# Antibody Fv substitutions against a DUF4160 domain-containing protein

The target is a bacterial DUF4160 domain-containing protein.

Target sequence: MSELSRFLGIVVFMYFNEHNPPHVHIRYNEFRAVMDIHSFNILDGHLPARVRGLAEEWMELHQAELLSMWESKEFHKIAPLV

Starting Fv, numbered sequentially along each chain: VH: QVQLQESGPGLVKPSETLSLTCTVSGFSSSYLALHWVRQAPGKGLEWLGVISISGFKHYNTPFTSRLTISVDTSKNQFSLKLSSVTAADTAVYYCARLKKLAFDHWGQGTLVTVSS VL: EIVLTQSPDFQSVTPKEKVTITCRASQSVGRLLHWYQQKPDQSPKLLIKHASTLESGIPSRFSGSGSGTDFTLTINSLEAEDAATYYCQQSYSLPFTFGQGTKLEIK

Backbone model:
Amino acid sequence: MSELSRFLGIVVFMYFNEHNPPHVHIRYNEFRAVMDIHSFNILDGHLPARVRGLAEEWMELHQAELLSMWESKEFHKIAPLV
Amino acid sequence: QVQLQESGPGLVKPSETLSLTCTVSGFSSSYLALHWVRQAPGKGLEWLGVISISGFKHYNTPFTSRLTISVDTSKNQFSLKLSSVTAADTAVYYCARLKKLAFDHWGQGTLVTVSS
Amino acid sequence: EIVLTQSPDFQSVTPKEKVTITCRASQSVGRLLHWYQQKPDQSPKLLIKHASTLESGIPSRFSGSGSGTDFTLTINSLEAEDAATYYCQQSYSLPFTFGQGTKLEIK
């Protein structure tokens, strides 16, 4: 597990050796979700609507970087939304 | 509306460096990533790489040793340099915007010919 | 890298007929498959995004279908201005890749 970014109480991280589709894990308080990097659909779990909106905004800004990281499995920190 | 325009020298000698600029206008403040795609005469399209204003870059594997993509955010200009060119690098070069994972805007393209 | 193979490479077609072009991916791309039209000396133009979504301003005679590895572009009642080369493209993983193209000509 590698933490990619942290902002506004939201933690974004990625695991090694996971199956496609490319995805990130989101944690916020007691909530967790798995979000698809291509579509931003929630694949598992759930998030409050405001948290989902912030996560989607961040993912859209960094979408190509997230896809690159998924393919290379060489994880690094990404700039927070704020 | 987003507009993209490539510019460059048109003719480059073998072994030299090909240099291109893509100027972006009509730009929203939201997202700045630019892709480069090329097309050899009579051939298909080949993705070269992407750069974002945050400094993220990803080059297509065959080009990692010769390609440099950069951005000057103060001028809304993106640049491409391809070193050690050969006749195989003769192509029309496009800059393109990716939105929701599809290329919805393309520049008009600029032909670069590699010849003695 | 994901290889996209189009079929046919070339087709000569009578106006008003239905045209079908296929694209096969070497591995699943979900619905992240897009279609472009390119006329001679022009830039590619986005027709269909996400397998089946028609881009704004594109005539409704164009449609797309498929998911996973098998995709189809259909031109229902071909018009003369549809003579062009058509490319599929995937954005599922980097590097992004294009099919080799399908050239349509009018008989």
């Amino acid at each position: 597990m590698s933490e990619l970014s942290r902002f506004l109480g939201i933690v974004v991280f990625m695991y090694f050796n996971e199956h496609n589709p490319p995805h990130v894990h989101i944690r916020y308080n007691e909530f967790r979700a798995v979000m698809d990097i291509h579509s931003f659909n929630i694949l598992d779990g759930h998030l409050p609507a405001r948290v989902r909106g912030l996560a989607e905004e961040w993912m859209e800004l960094h979408q190509a970087e997230l896809l690159s990281m998924w393919e290379s499995k060489e994880f690094h920190k990404i700039a927070p939304l704020v | 509306q987003v507009q993209l325009q490539e510019s460059g020298p048109g003719l480059v000698k073998p072994s030299e460096t090909l240099s291109l600029t893509c100027t972006v206008s009509g730009f929203s403040s939201s997202y700045l990533a630019l892709h480069w795609v090329r097309q050899a005469p009579g051939k298909g399209l080949e993705w070269l790489g992407v750069i974002s204003i945050s400094g993220f870059k990803h080059y297509n594997t065959p080009f990692t040793s010769r390609l440099t993509i950069s951005v000057d955010t103060s001028k809304n200009q993106f640049s491409l340099k391809l070193s050690s060119v050969t006749a195989a690098d003769t192509a029309v070069y496009y800059c393109a915007r990716l939105k929701k994972l599809a290329f919805d805007h393309w520049g008009q393209g600029t032909l670069v010919t590699v010849s003695s | 890298e994901i290889v996209l193979t189009q079929s046919p490479d070339f087709q000569s077609v009578t106006p008003k007929e239905k045209v079908t072009i296929t694209c096969r991916a070497s591995q699943s791309v979900g619905r992240l498959l897009h279609w472009y039209q390119q006329k001679p000396d022009q830039s590619p133009k986005l027709l269909i995004k996400h397998a089946s979504t028609l881009e704004s301003g594109i005539p409704s005679r164009f449609s797309g279908s498929g998911s996973g590895t098998d995709f189809t572009l259909t031109i229902n009642s071909l018009e003369a201005e549809d003579a062009a080369t058509y490319y599929c493209q995937q954005s599922y993983s980097l590097p992004f890749t294009f099919g080799q193209g399908t050239k349509l000509e009018i008989k």

All structures and binding effects here are computed rather than measured, so they may be mistaken.

## 1. Mutant at VH 56

Asparagine in place of VH Phe56 gives far weaker predicted binding than the starting design, our first template. In CDR-H2, the phenylalanine ring lies against Ala64, Glu65 and Ser68 on a target helix. The mutant cannot be placed reliably on the target, which suggests that a small polar amide is a poor replacement for that broad surface. The template stays.

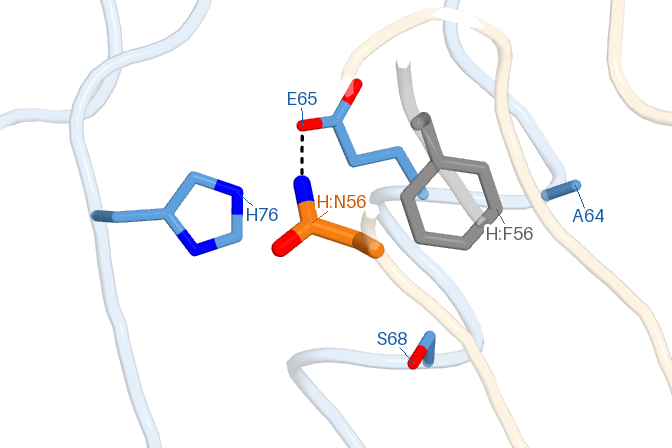
Asparagine (orange) in place of VH Phe56 (gray), with target Ala64, Glu65, Ser68 and His76 in blue. The close-ups each come from a single predicted structure, whose polar contacts are dashed; a bond that most other predictions lack is treated as absent in the text.

## 2. Mutant at VH 54, VH 101 and VL 94

Glycine in place of VH Ser54, isoleucine in place of VH Leu101 and phenylalanine in place of VL Leu94 are together a large predicted loss for binding. In the template, Ser54 only grazes target Glu65, while Leu101 rests on target His38 and Gln63, and Leu94 on target Ser68. Reshaping both leucine sites could spoil the fit, but there is no dependable model of this complex, and no single substitution can be blamed.

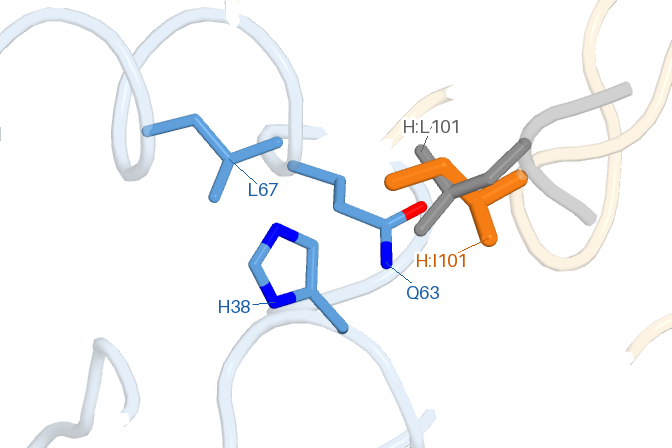
Isoleucine in place of VH Leu101, with target His38, Gln63 and Leu67.

## 3. Mutant at VH 54 and VH 56

Introduced into the template, asparagine in place of VH Ser54 and histidine in place of VH Phe56 produce a large loss in predicted binding. Again, no convincing bound arrangement emerges. Histidine keeps a ring but is smaller and more polar, so the helix around target Ala64 may need a hydrophobic partner, although the substitution at VH 54 could also contribute.

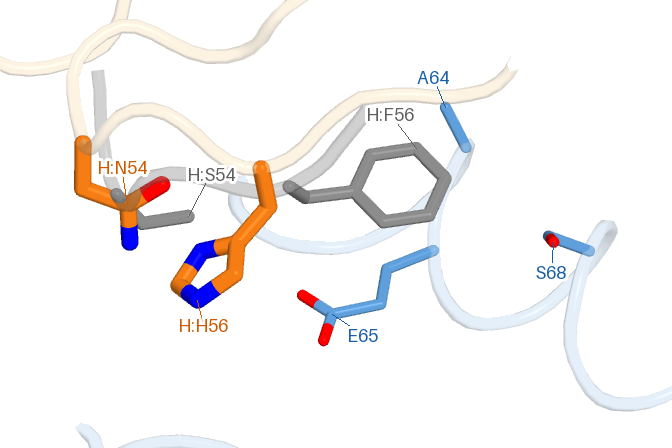
Asparagine in place of VH Ser54 and histidine in place of VH Phe56, overlaid on the template's pose, with target Ala64, Glu65 and Ser68.

## 4. Mutant at VH 100

For the mutant with arginine in place of VH Lys100, predicted affinity improves greatly. The CDR-H3 lysine has no consistent partner, whereas arginine lies against target Phe40 and Glu60. Its flat, positive guanidinium group plausibly suits this pairing of aromatic and acidic residues.

Elsewhere, VH Tyr31 reaches target His62, and the VL Leu94 backbone gains a hydrogen bond to target Glu71. VL Tyr92 and VL Ser93 lose their packing against target Pro22 and Glu71, respectively. This mutant becomes the template.

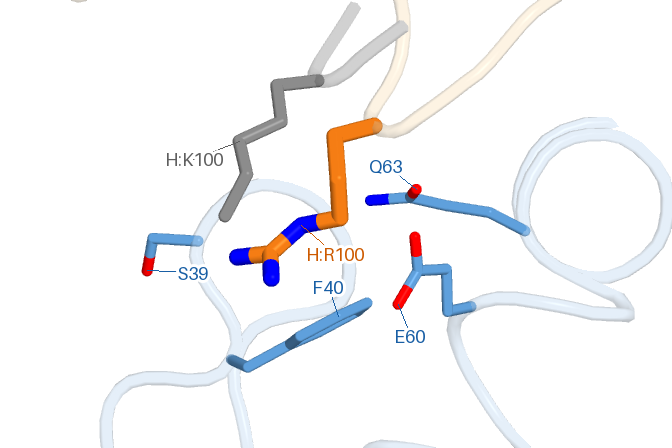
Arginine in place of VH Lys100, with target Ser39, Phe40, Glu60 and Gln63.

## 5. Mutant at VH 53 and VL 32

Against the template, threonine in place of VH Ile53 with valine in place of VL Leu32 gives stronger predicted binding. Neither residue at VH 53 engages the target steadily, and valine meets target His38 as leucine does. VH His58 even loses its packing against target Ser68, so the contacts do not explain the gain. Both substitutions carry forward.

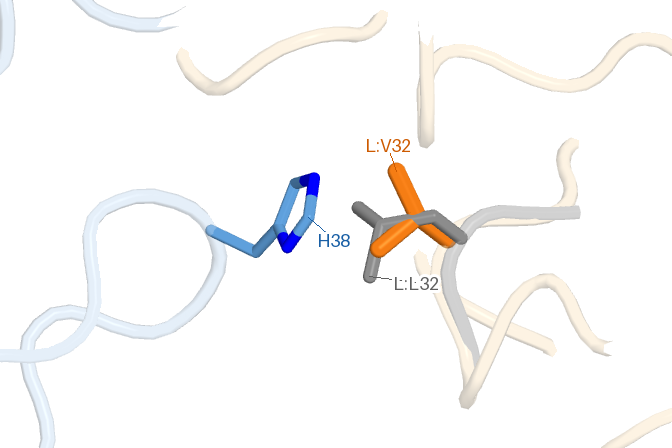
Valine in place of VL Leu32, with target His38.

## 6. Mutant at VL 31

Asparagine in place of VL Arg31 is predicted to be roughly binding-neutral. Neither side chain holds a contact with the target, which probably explains why this CDR-L1 charge is dispensable. The template keeps arginine.

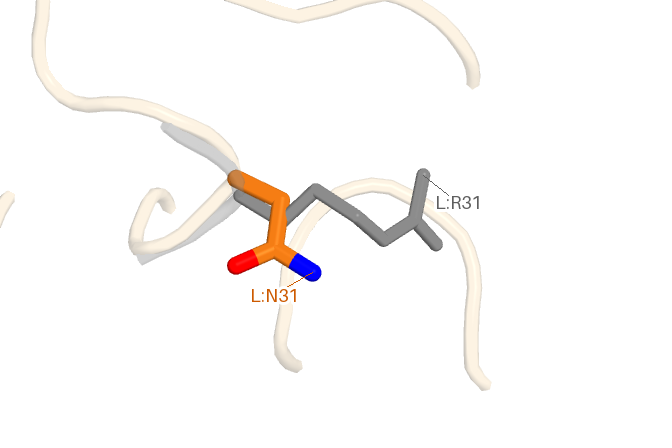
Asparagine in place of VL Arg31, with no target residue near enough to show.

## 7. Mutant at VH 31 and VH 101

Introduced into the template, serine in place of VH Tyr31 and isoleucine in place of VH Leu101 produce a loss in modelled binding. The tyrosine covers target Leu61 and His62 and hydrogen-bonds to the Leu61 backbone, while serine does none of this. Isoleucine trades target His38 for Leu67, stays against Gln63 and bonds to it through its own backbone.

Hydrogen bonds also appear at target Glu60 and Glu65, while the one from VH His58 to target Ser68 disappears. Lost aromatic packing may outweigh the additions, though the substitutions are not separated here. Neither is kept.

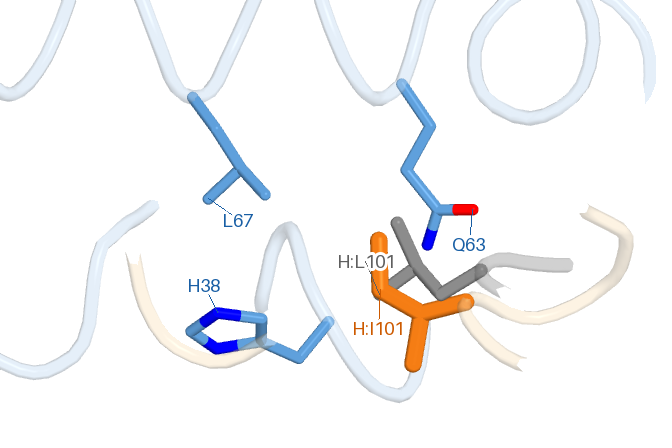
Isoleucine in place of VH Leu101, with target His38, Gln63 and Leu67.

## 8. Mutant at VH 31

With phenylalanine in place of VH Tyr31, predicted affinity holds about steady. The ring still sits on target Leu61, but the hydrogen bond to that residue and the contact with target His62 are gone. This suggests that the ring matters more than the hydroxyl. Tyrosine stays in the template.

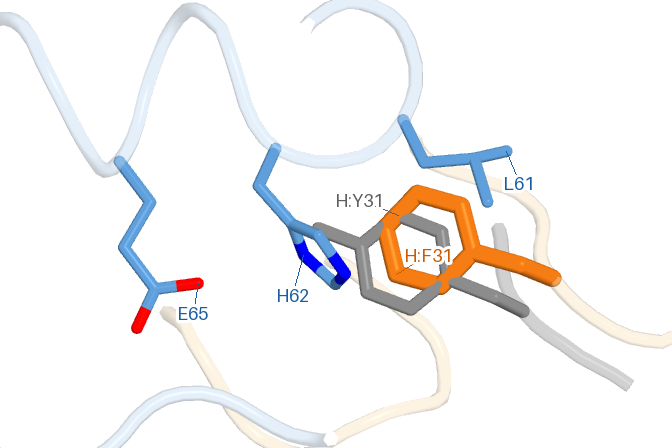
Phenylalanine in place of VH Tyr31, with target Leu61, His62 and Glu65.

## 9. Mutant at VH 100 and VL 92

Serine in place of VH Arg100 with arginine in place of VL Tyr92 is predicted to bind more weakly than the template. In the current template, Arg100 forms salt bridges with target Glu56 and Glu60 besides lying against Phe40 and Glu60. Serine offers only a backbone hydrogen bond to Glu60. The new VL arginine preserves the contacts with target His38 and adds a hydrogen bond, so VH 100 is the likelier source of the loss. Both substitutions are dropped.

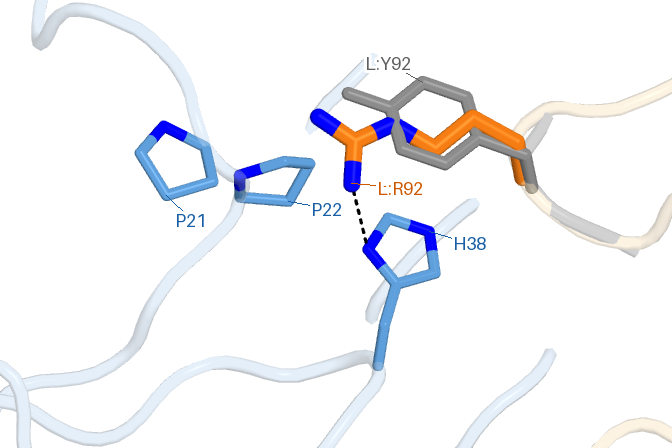
Arginine in place of VL Tyr92, with target Pro21, Pro22 and His38.

## 10. Mutant at VL 50 and VL 94

Tyrosine in place of VL His50 plus lysine in place of VL Leu94 is a large loss for computed binding. Histidine only brushes target His38, whereas tyrosine hydrogen-bonds to its backbone. Lysine exchanges leucine's packing against target Ser68 for a hydrogen bond, and also touches target Ala64 and bonds to its backbone.

These added contacts do not account for the result. Burying a charge or accommodating a larger ring may cost more than the bonds return. The template is unchanged.

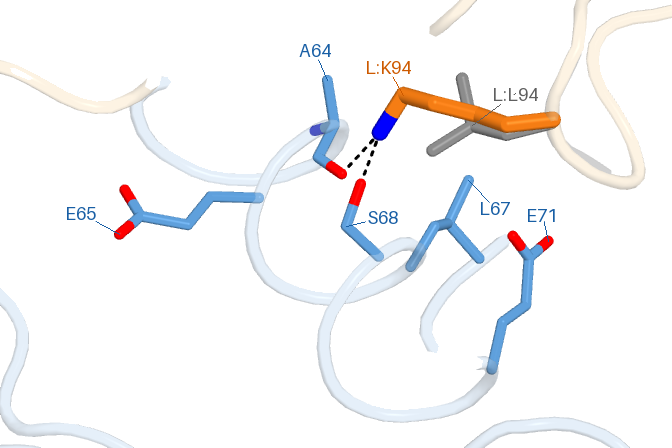
Lysine in place of VL Leu94, with target Ala64, Glu65, Leu67, Ser68 and Glu71.

## 11. Mutant at VL 91

Introduced into the template, leucine in place of VL Ser91 produces a predicted loss in binding. Both residues merely skim target His38 and Leu67. Elsewhere, VH Tyr31 reaches target Ala79 and the VH Leu101 backbone bonds to target Gln63, so the contacts offer no clear cause. Extra bulk might crowd the antibody's own loops. Serine stays.

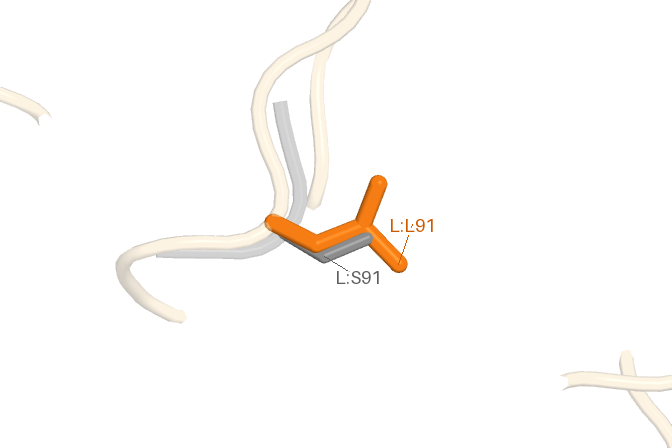
Leucine in place of VL Ser91, with no target residue near enough to show.

## 12. Mutant at VH 31 and VH 54

For the mutant with phenylalanine in place of VH Tyr31 and proline in place of VH Ser54, expected affinity declines. The ring remains on target Leu61, but proline gives up serine's faint contact with target Glu65. Hydrogen bonds from VH His58 to target Ser68 and from the VL Leu94 backbone to target Glu71 also vanish. Since phenylalanine alone is about neutral, suspicion falls on proline, which may distort CDR-H2. Neither is adopted.

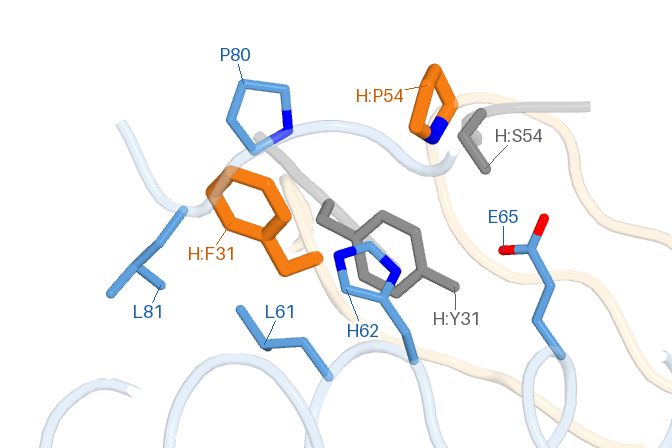
Phenylalanine in place of VH Tyr31 and proline in place of VH Ser54, with target residues including Leu61, His62 and Glu65.

## 13. Mutant at VH 100 and VH 101

Compared with the template, valine in place of VH Arg100 with asparagine in place of VH Leu101 gives weaker predicted binding. Valine touches target Ser39 and Phe40 and bonds to Glu60 through its backbone, but cannot form salt bridges. Asparagine keeps leucine's partners and adds a hydrogen bond to target Gln63. Farther away, the bonds to target Ser68 and Glu71 are lost. The missing charge, the added polarity or both could be responsible, and the template stands.

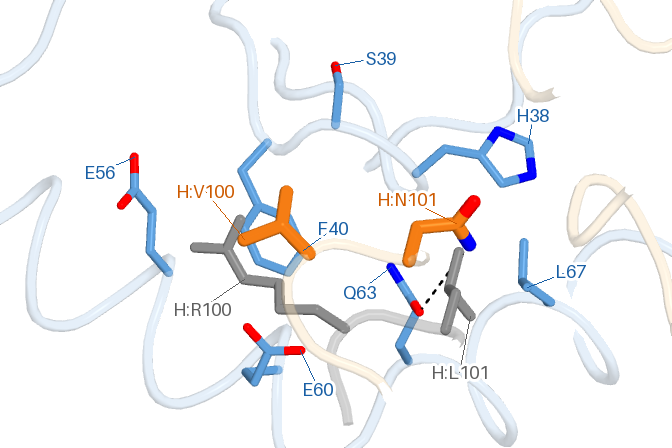
Valine in place of VH Arg100 and asparagine in place of VH Leu101, with target residues including Phe40, Glu56, Glu60 and Gln63.

## 14. Mutant at VH 31 and VL 92

Tryptophan in place of VH Tyr31 plus proline in place of VL Tyr92 is a large predicted loss for binding. The tyrosines engage separate target patches, around Leu61 and His38 respectively, and the mutant yields no trustworthy complex. Tryptophan may be too bulky, while proline may disturb the backbone that hydrogen-bonds to target His38. Both are discarded.

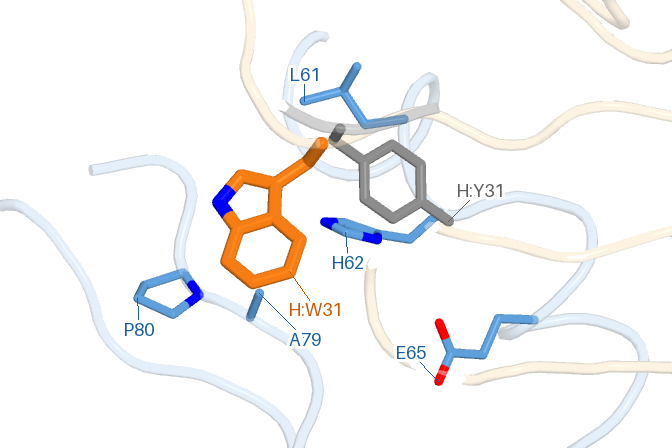
Tryptophan in place of VH Tyr31, with target Leu61, His62, Glu65, Ala79 and Pro80.

## 15. Mutant at VH 58

Introduced into the template, lysine in place of VH His58 produces essentially no net change in predicted binding. Histidine hydrogen-bonds to target Ser68, which lysine scarcely reaches, so that bond seems to contribute little. Histidine is retained.

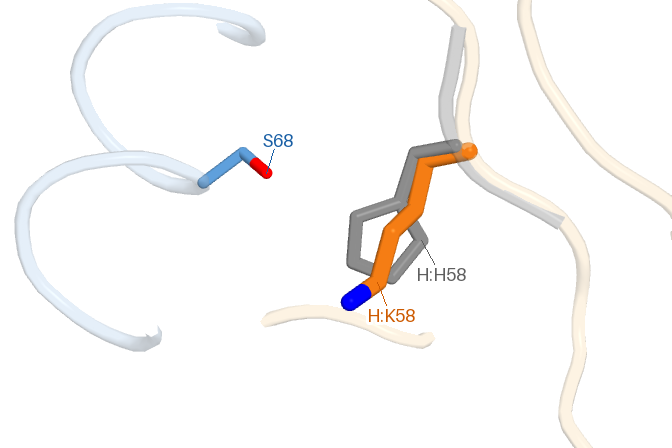
Lysine in place of VH His58, with target Ser68.

## 16. Mutant at VH 31, VH 101 and VL 92

With asparagine in place of both VH Tyr31 and VH Leu101, and serine in place of VL Tyr92, modelled affinity declines. VH Asn31 hardly meets target Leu61, and VL Ser92 keeps the backbone bond to target His38 but loses the packing. VH Asn101 still contacts target His38 and Gln63. Removing two rings plausibly costs more than new contacts elsewhere, at target Ala64 and Ser39, recover. None carries forward.

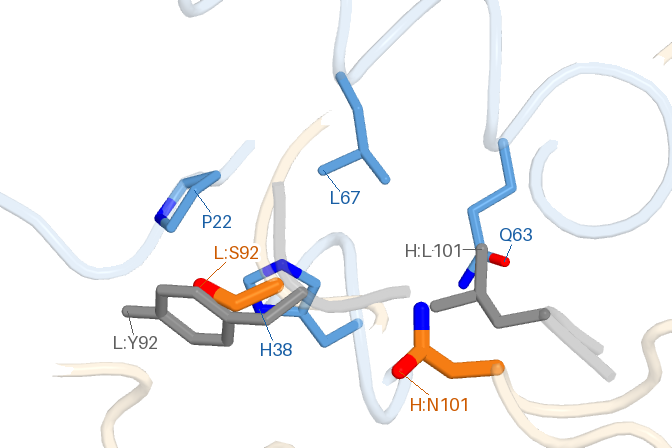
Asparagine in place of VH Leu101 and serine in place of VL Tyr92, with target Pro22, His38, Gln63 and Leu67.

## 17. Mutant at VH 32, VH 34 and VL 91

Isoleucine in place of VH Leu32, valine in place of VH Leu34 and glycine in place of VL Ser91 give stronger predicted binding than the template. Neither VH position contacts the target steadily before or after, and glycine, like serine, only skims target His38 and Leu67. Direct contacts leave the gain unexplained, though the loops may settle more favorably. All three are kept.

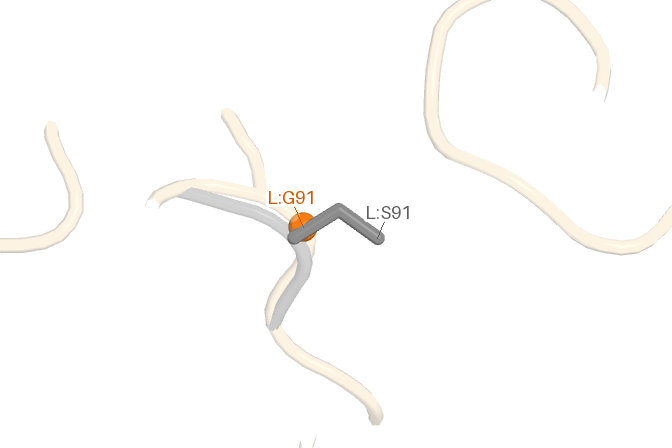
Glycine in place of VL Ser91, with no target residue near enough to show.

## The best design and what this target wants

Mutant 17 is the best overall, with a confidently modelled interface and far stronger predicted binding than the start. It carries Ile32, Val34, Thr53 and Arg100 in VH, and Val32 and Gly91 in VL.

Final sequence: VH: QVQLQESGPGLVKPSETLSLTCTVSGFSSSYIAVHWVRQAPGKGLEWLGVISTSGFKHYNTPFTSRLTISVDTSKNQFSLKLSSVTAADTAVYYCARLKRLAFDHWGQGTLVTVSS VL: EIVLTQSPDFQSVTPKEKVTITCRASQSVGRVLHWYQQKPDQSPKLLIKHASTLESGIPSRFSGSGSGTDFTLTINSLEAEDAATYYCQQGYSLPFTFGQGTKLEIK

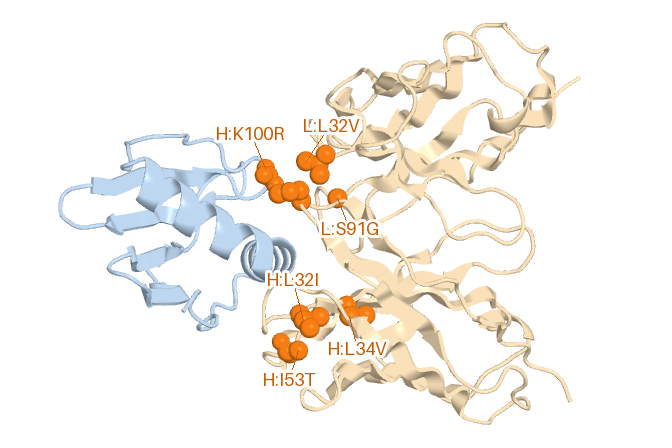
The final complex, with the target pale blue, the Fv pale orange and side chains that differ from the start as orange spheres.

The predictions most clearly favor phenylalanine at VH 56, against target Ala64, Glu65 and Ser68, and arginine at VH 100. In the final model, that arginine lies on target Phe40 and Glu60 and hydrogen-bonds to the Ser39 backbone. Either tyrosine or phenylalanine suits VH 31, over target Leu61.

On evidence from combined substitutions only, they also favor leucine at VH 101 against target His38, Gln63 and Leu67, leucine at VL 94 against target Ser68, and tyrosine at VL 92 against target His38. VL 31 and VH 58 appear more tolerant, while VL 91 does best small.

The predictions argue against swapping interface rings for small polar side chains and, more tentatively, against proline at VH 54 or VL 92 and lysine at VL 94. They favor preserving close packing, since extra hydrogen bonds repeatedly fail to rescue a mutant.